Binding a phage SWIM-type domain with an antibody Fv

A tryptophan, the only one in the target, sits on a strand at the binding site of this SWIM-type domain-containing protein from an uncultured Caudovirales phage. All structures and effects on binding here come from computer prediction, and none has been measured.

Target: MKDVTMGIEWRTVQLFLEVDGVCEVEIDADNNSKVRCTCKSFSTVARCKHVKHVKKSMSENGGNYSISIPENVDEEEAFAAMGDTKLFRDFIIKYGKVEVLD

Starting design: VH: QVQLQQPGTELVKPGASVKLSCKASGYTFTKYKIHWVKQRPGQGLEWIGHINPKDGETNYNEKFKRMATLTVDKSSSTAYMQLSSLTSEDSAVYYCARSTKELPTAMEYWGQGTSVTVSS VL: EIQMTQTTSSLSASLGDRVTISCRASQDISNNLNWYQQKPDGTVKLLIYYATSSLSGVPSRFSGSGSGTDYSLTISNLEQEDIATYFCQQWDGLPLTFGGGTKLEIK

Folding the sequences together gives this model.
């Protein structure tokens, strides 16, 4: 019998650069309180500095996360990305600001 | 369907060790963490630790670190917990539980528990 | 370590009632909280994770709420099968810790 745990639509909202690569913080498209990260610390103990940073930013911004995107982004590409989590992730990888945390 | 099979009871003498088994079926064993939880009558639930079956990496509750050892056997899809130097305070039901897909710290599927009795 | 407190250890209610079970953390746990149901036969199920998210197959009469240090599990339209002990569990820090449990009985 396979796992019956249903996937949640996760949106990549922030990239972080670490010594072992780039990790992604994701927020549940339907529930802003559900935040996760692809880094090893999160996959091991469900805690990391990246999620802490994003959650702090959200608490200071009315529960929302502001995504930094360059001004010259194609509007049709942005609109298409908002409708599909895979396209949204590709959009964030292409245009999103990569942060470095101490 | 996901199942975690545990033996129902273990009778152990004070000072001895016991190795409790948790046989997993119905899913890919190496993709999910296995947790161990102790329940004494009237004491609620205590988290002992968890193990990643892929590489054997463990995290222990410091309270249990000196007496509990978590291991896995990938070939039999079985997780083990060895408890050493047992006293009567270690008499309890011991559960194994598999994590959810989304969170390593949420325990989605539980075994039925092994009742360990430490008695002379 | 983070202490989880369920001050009501036992609760009696009638079929059809709405019941609320409370859980308090010793510090802000940022909705990093699960709820479990342990039936009298020892069977344990995860009901809620991330404080408010229900697992697939959990009856809609179960709902989680709260934030910060204060969290609740609400059961509406209480049914006979809801006789169980309910535990909260935080995952904001290690070790993972559980509340002491609230035993729900039907009058």
């Amino acid at each position: 019998m396979k796992d019956v745990t249903m996937g949640i639509e996760w949106r990549t909202v922030q990239l972080f650069l670490e010594v072992d690569g780039v990790c992604e913080v994701e927020i549940d498209a339907d529930n802003n309180s559900k935040v996760r990260c692809t880094c090893k610390s999160f996959s091991t103990v469900a805690r990391c500095k990246h999620v802490k940073h994003v959650k702090k930013s959200m608490s200071e911004n009315g529960g929302n996360y502001s995504i930094s995107i360059p001004e010259n982004v194609d509007e049709e590409e942005a609109f298409a990305a908002m409708g599909d989590t895979k396209l949204f992730r590709d959009f964030i990888i292409k245009y999103g600001k990569v942060e470095v945390l101490d | 369907q996901v199942q975690l099979q545990q033996p129902g009871t273990e009778l152990v003498k004070p000072g001895a060790s016991v190795k409790l088994s948790c046989k997993a079926s119905g899913y890919t064993f190496t993709k999910y963490k296995i947790h161990w939880v102790k329940q004494r009558p009237g004491q609620g639930l205590e988290w002992i630790g968890h193990i990643n079956p892929k590489d054997g990496e463990t995290n222990y509750n410091e309270k249990f670190k000196r007496m509990a050892t978590l291991t896995v056997d990938k070939s039999s899809s079985t997780a083990y917990m060895q408890l050493s130097s047992l006293t009567s305070e270690d008499s309890a039901v011991y559960y194994c539980a598999r994590s959810t897909k989304e969170l390593p710290t949420a325990m989605e599927y539980w075994g039925q528990g092994t009742s360990v009795t430490v008695s002379s | 370590e983070i202490q989880m407190t369920q001050t009501t250890s036992s609760l009696s209610a009638s079929l059809g009632d709405r019941v609320t079970i409370s859980c308090r953390a010793s510090q802000d746990i940022s909705n990093n909280l699960n709820w479990y149901q342990q039936k009298p036969d020892g069977t344990v199920k995860l009901l809620i994770y991330y404080a408010t998210s229900s697992l697939s197959g959990v009856p809609s009469r179960f709902s989680g709420s709260g934030s910060g240090t204060d969290y609740s599990l609400t059961i509406s339209n209480l049914e006979q099968e809801d006789i169980a002990t309910y535990f909260c569990q935080q995952w904001d820090g290690l070790p993972l810790t559980f509340g002491g449990g609230t035993k729900l009985e039907i009058k």

Numbering runs sequentially along each chain. Binder residues are marked VH or VL, and all others belong to the target. Each mutant is made from the running best and compared with it, beginning with the starting design.

Q: What do VL S to D at position 30 and G to N at 93 do to binding?

A: Nothing notable; predicted binding holds steady, and neither is kept. In CDR-L1, VL D30 trades a backbone hydrogen bond to K55 for a salt bridge, apparently an even exchange. VL 93 in CDR-L3 still only grazes R47.

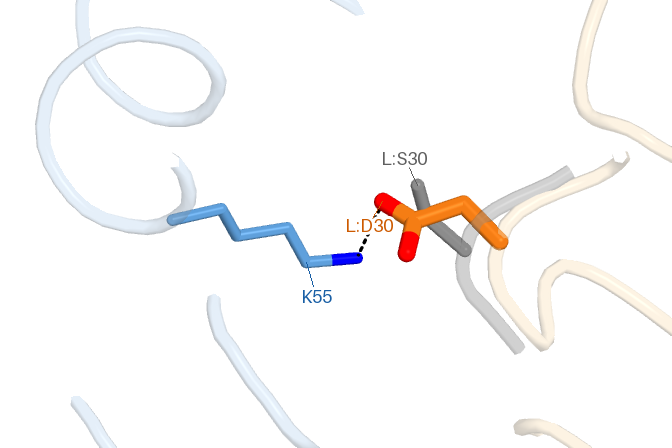
VL S30D beside K55, with the old side chain gray, the new one orange and target residues blue. The close-ups each come from a single predicted structure, whose polar contacts are dashed; the text counts only contacts that most of the models share.

Q: Are VH Y to W at position 32 and VL D to Y at 92 likely to hurt the interaction?

A: Yes, predicted binding falls sharply, and both are dropped. VH Y32 in CDR-H1 has no stable contact, while VL D92 in CDR-L3 makes a backbone hydrogen bond to R47. The mutant cannot be placed reliably, but removing an acid near arginine may be costly.

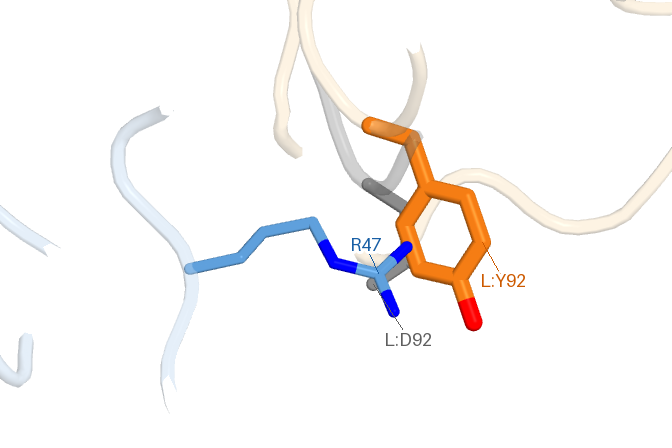
VL D92Y beside R47.

Q: Do VH N to D at position 59 and P to L at 104 compromise binding?

A: Yes, severely in the prediction, so neither stays. VH N59 in CDR-H2 only brushes T44 and V45, whereas VH P104 in CDR-H3 rests against S43, T44 and A46. No dependable pose emerges, perhaps because proline's ring holds the loop in shape.

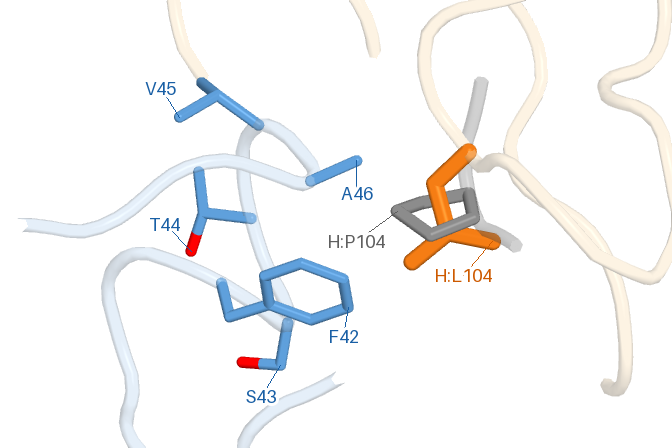
VH P104L beside target residues F42 to A46.

Q: With VL S to W at position 30 and N to F at 31, which way does binding move?

A: Upward: predicted binding improves, making this the running best. VL W30 lies against K55 in place of the backbone hydrogen bond, and VL F31 turns a glancing touch on S33 into packing. The rings probably bury more surface, including lysine's hydrocarbon stem. The pose also shifts: VL Y50 and VL S53 reach I8, and VL T52 hydrogen-bonds to K34.

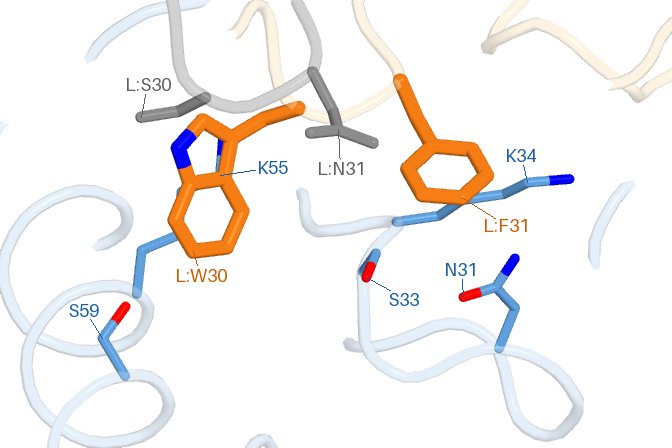
VL S30W and N31F with S33, K34 and K55.

Q: What do VH P to D at position 104 and VL S to N at 56 do to binding?

A: They greatly weaken predicted binding and are discarded. VH P104 covers S43 through A46, while VL S56 in CDR-L2 merely skims V4 and T5. The new pose is uncertain, but a charge plausibly suits proline's uncharged patch poorly.

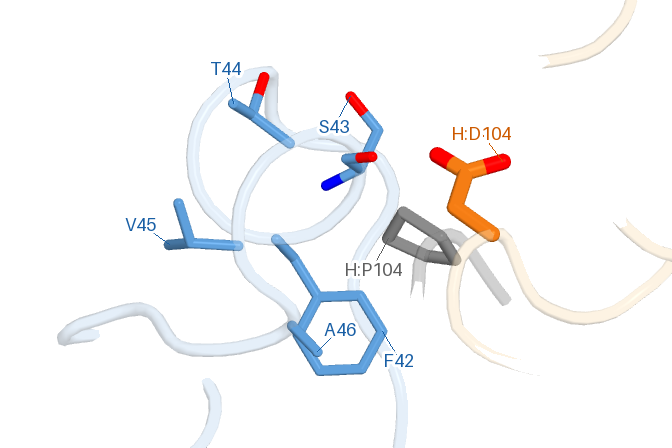
VH P104D beside target residues F42 to A46.

Q: Are VL T to Y at position 52 and L to W at 94 likely to hurt the interaction?

A: Yes, the predicted loss is large, and the running best stands. VL T52 in CDR-L2 hydrogen-bonds to K34, and VL L94 in CDR-L3 leans on R47. Either larger ring might crowd the interface, though no reliable pose confirms it.

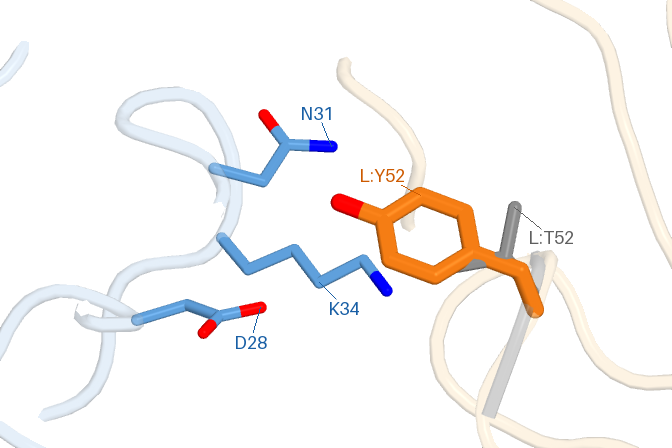
VL T52Y near the target's D28, N31 and K34, with the mutant laid onto the earlier pose.

Q: Do VH P to T at position 104 and VL G to Y at 93 compromise binding?

A: Yes, computed binding is far weaker, and both are rejected. The mutant gives up proline's fit against S43 through A46, enlarges a glycine that hardly meets R47, and has no convincing pose. Either mutation could distort its loop.

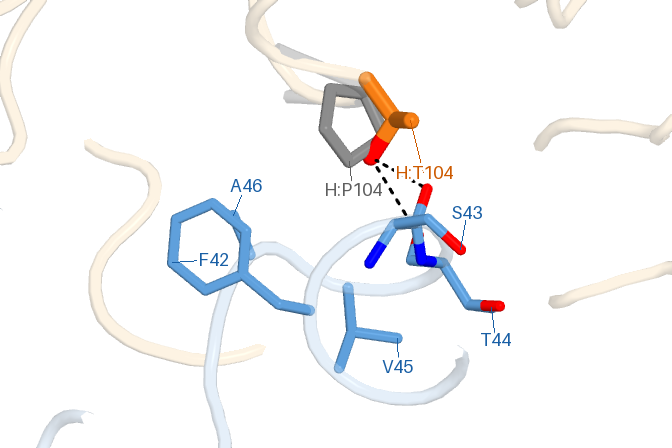
VH P104T beside target residues F42 to A46.

Q: With VL F to W at position 31 and G to R at 93, which way does binding move?

A: Neither way, by prediction, so neither is kept. VL W31 covers S33 as phenylalanine does. VL R93 packs against R47 but brings two positive charges together. New hydrogen bonds to K55 may offset the loss of VL Y50's contacts with I8 and W10.

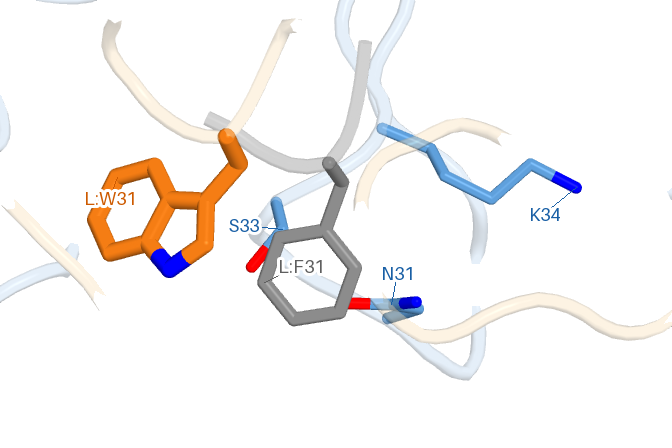
VL F31W with the target's N31, S33 and K34.

Q: What do VH T to L at position 105 and VL G to Q at 93 do to binding?

A: They weaken modelled binding greatly and are dropped. VH T105 in CDR-H3 nestles against V45 and A46, and the mutant has no trustworthy pose. Since VL 93, at the fringe of R47, tolerates asparagine and arginine, the longer leucine is the likelier cause.

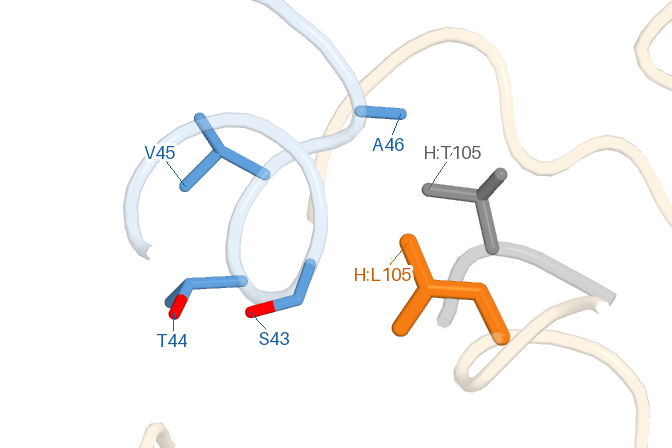
VH T105L beside target residues S43 to A46.

Q: Are VL W to Y at position 30 and T to S at 52 likely to hurt the interaction?

A: Yes, predicted binding declines, and neither stays. VL Y30 still lies against K55 and adds a backbone hydrogen bond, but VL S52 loses the bond to K34. Packing by VL Y50 on I8 and W10 also disappears, though a similar loss was tolerated earlier, so the cause is unclear.

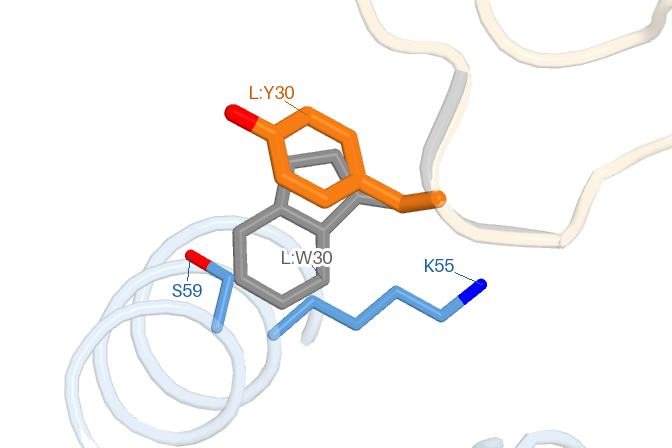
VL W30Y near K55 and S59, with the old binder laid onto the new pose.

Q: Do VH L to S at position 103 and VL L to G at 94 compromise binding?

A: Yes, heavily in the model, and both are discarded. VH L103 in CDR-H3 scarcely reaches A46, while VL L94 rests on R47. No firm pose remains; removing two leucines may strip away both packing and loop support.

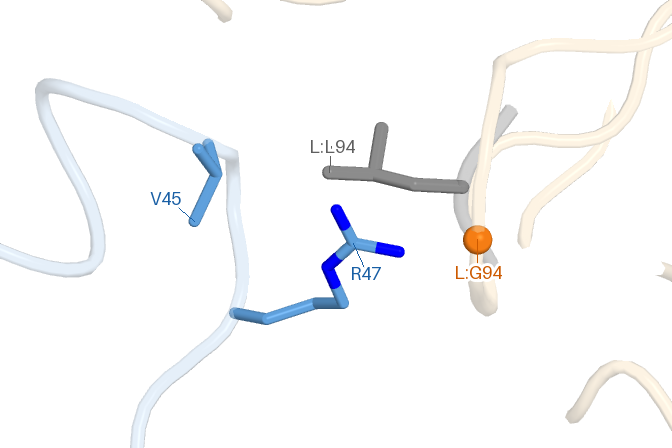
VL L94G with V45 and R47.

Q: With VH T to V at position 105 and VL Y to W at 50, which way does binding move?

A: Upward: binding is predicted to improve, and this becomes the running best. VH V105 keeps threonine's branched shape against V45 and A46, with a methyl replacing the hydroxyl. In CDR-L2, VL W50 gives up tyrosine's I8 contact and hydrogen bond to the V35 backbone, but spreads over W10, K34, V35, R36 and F42. Better nonpolar packing at either position could explain the gain.

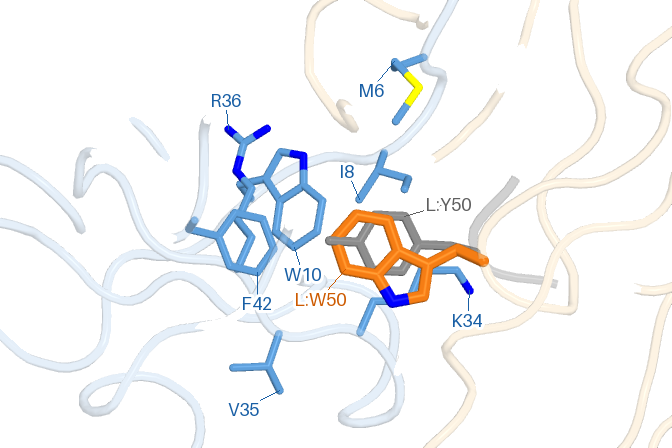
VL Y50W with W10, K34, V35, R36 and F42.

Q: What do VH P to L at position 104 and VL W to N at 91 do to binding?

A: They sharply weaken predicted binding and are rejected. VH P104 and VL W91, in CDR-L3, both press on A46. Losing both rings probably dismantles that contact, though the mutant's pose is unresolved.

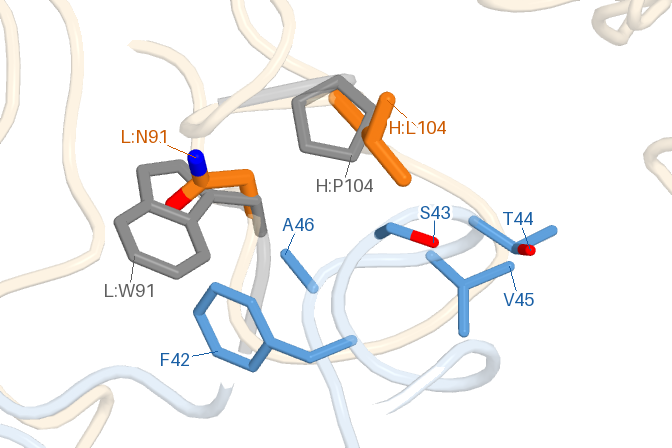
VH P104L and VL W91N near target residues F42 to A46, with the mutant laid onto the earlier pose.

Q: Are VH P to N at position 104 and VL W to V at 91 likely to hurt the interaction?

A: Yes, computed binding weakens, and the running best stands. VH N104 only grazes S43, and VL V91 swaps packing on A46 for a hydrogen bond between backbones. The pose shifts, bringing VH H50 and VH N59 onto T44, which apparently cannot replace the two rings.

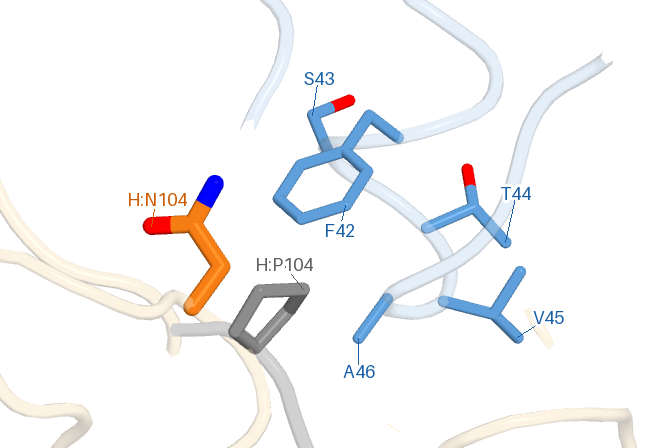
VH P104N beside target residues F42 to A46.

Q: Do VH K to F at position 33 and VL T to A at 52 compromise binding?

A: They don't; they strengthen predicted binding and join the running best. In CDR-H1, VH F33 loses lysine's hydrogen bond to the S43 backbone but still packs on T44, perhaps benefiting from having no charge to bury. VL A52 makes no lasting contact, and VL S53 takes over the hydrogen bond to K34, so threonine's bond appears dispensable.

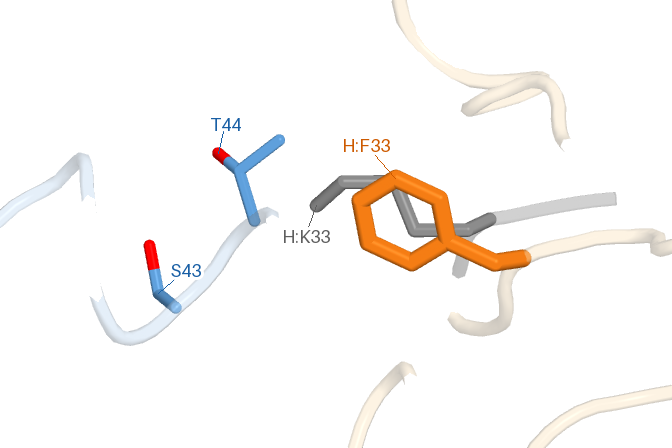
VH K33F with S43 and T44.

Q: With VL S to D at position 53 and D to Y at 92, which way does binding move?

A: Steeply downward in the prediction, and neither is kept. In CDR-L2, VL D53 turns a hydrogen bond to K34 into a salt bridge, and VL Y92 gains a backbone hydrogen bond to R47, which aspartate now only brushes. These contacts do not explain the drop, though both mutants carrying VL Y92 fare badly.

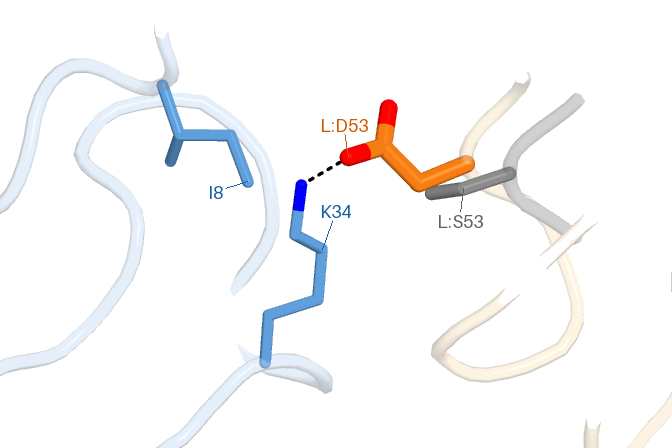
VL S53D with I8 and K34.

Q: What do VH E to Y at position 102 and VL L to I at 94 do to binding?

A: They weaken predicted binding and are dropped. In CDR-H3, VH 102 goes from skimming I8 to packing on D3 and M6, while VL I94 meets V45 as leucine does. The contacts offer no clear reason for the loss.

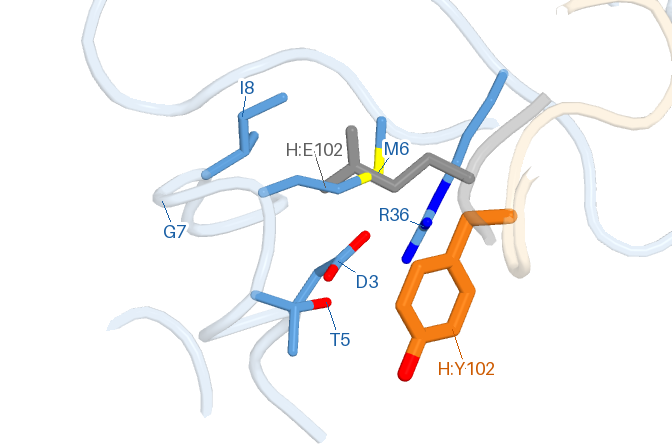
VH E102Y with D3, M6 and I8.

The overall best carries VH K33F and T105V with VL S30W, N31F, Y50W and T52A, and is predicted to bind far better than the starting design.

Final design: VH: QVQLQQPGTELVKPGASVKLSCKASGYTFTKYFIHWVKQRPGQGLEWIGHINPKDGETNYNEKFKRMATLTVDKSSSTAYMQLSSLTSEDSAVYYCARSTKELPVAMEYWGQGTSVTVSS VL: EIQMTQTTSSLSASLGDRVTISCRASQDIWFNLNWYQQKPDGTVKLLIYWAASSLSGVPSRFSGSGSGTDYSLTISNLEQEDIATYFCQQWDGLPLTFGGGTKLEIK

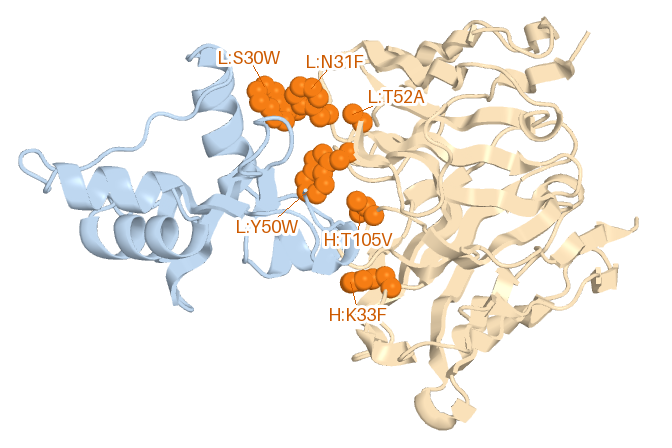
The final complex, with the target pale blue, the binder pale orange and side chains that differ from the start as orange spheres.

For this target, the predictions favor compact, nonpolar cover of S43 through A46, with proline at VH 104 and valine at VH 105, flanked by VH F33, VL W91 and VL L94. They also favor aromatics at VL 30 against K55 and M58, at VL 31 against S33, and at VL 50 against W10 and K34. Polar support comes from VH E57's salt bridge with K40 and hydrogen bonds from VL N32 to K55 and VL S53 to K34.

The predictions argue against replacing VH P104, VL W91 or VL L94, and against leucine at VH 105 or tyrosine at VL 52 or 92. Neither mutant that adds a salt bridge to a target lysine improves predicted binding. Because the mutations all come in pairs, each single-position preference remains an inference.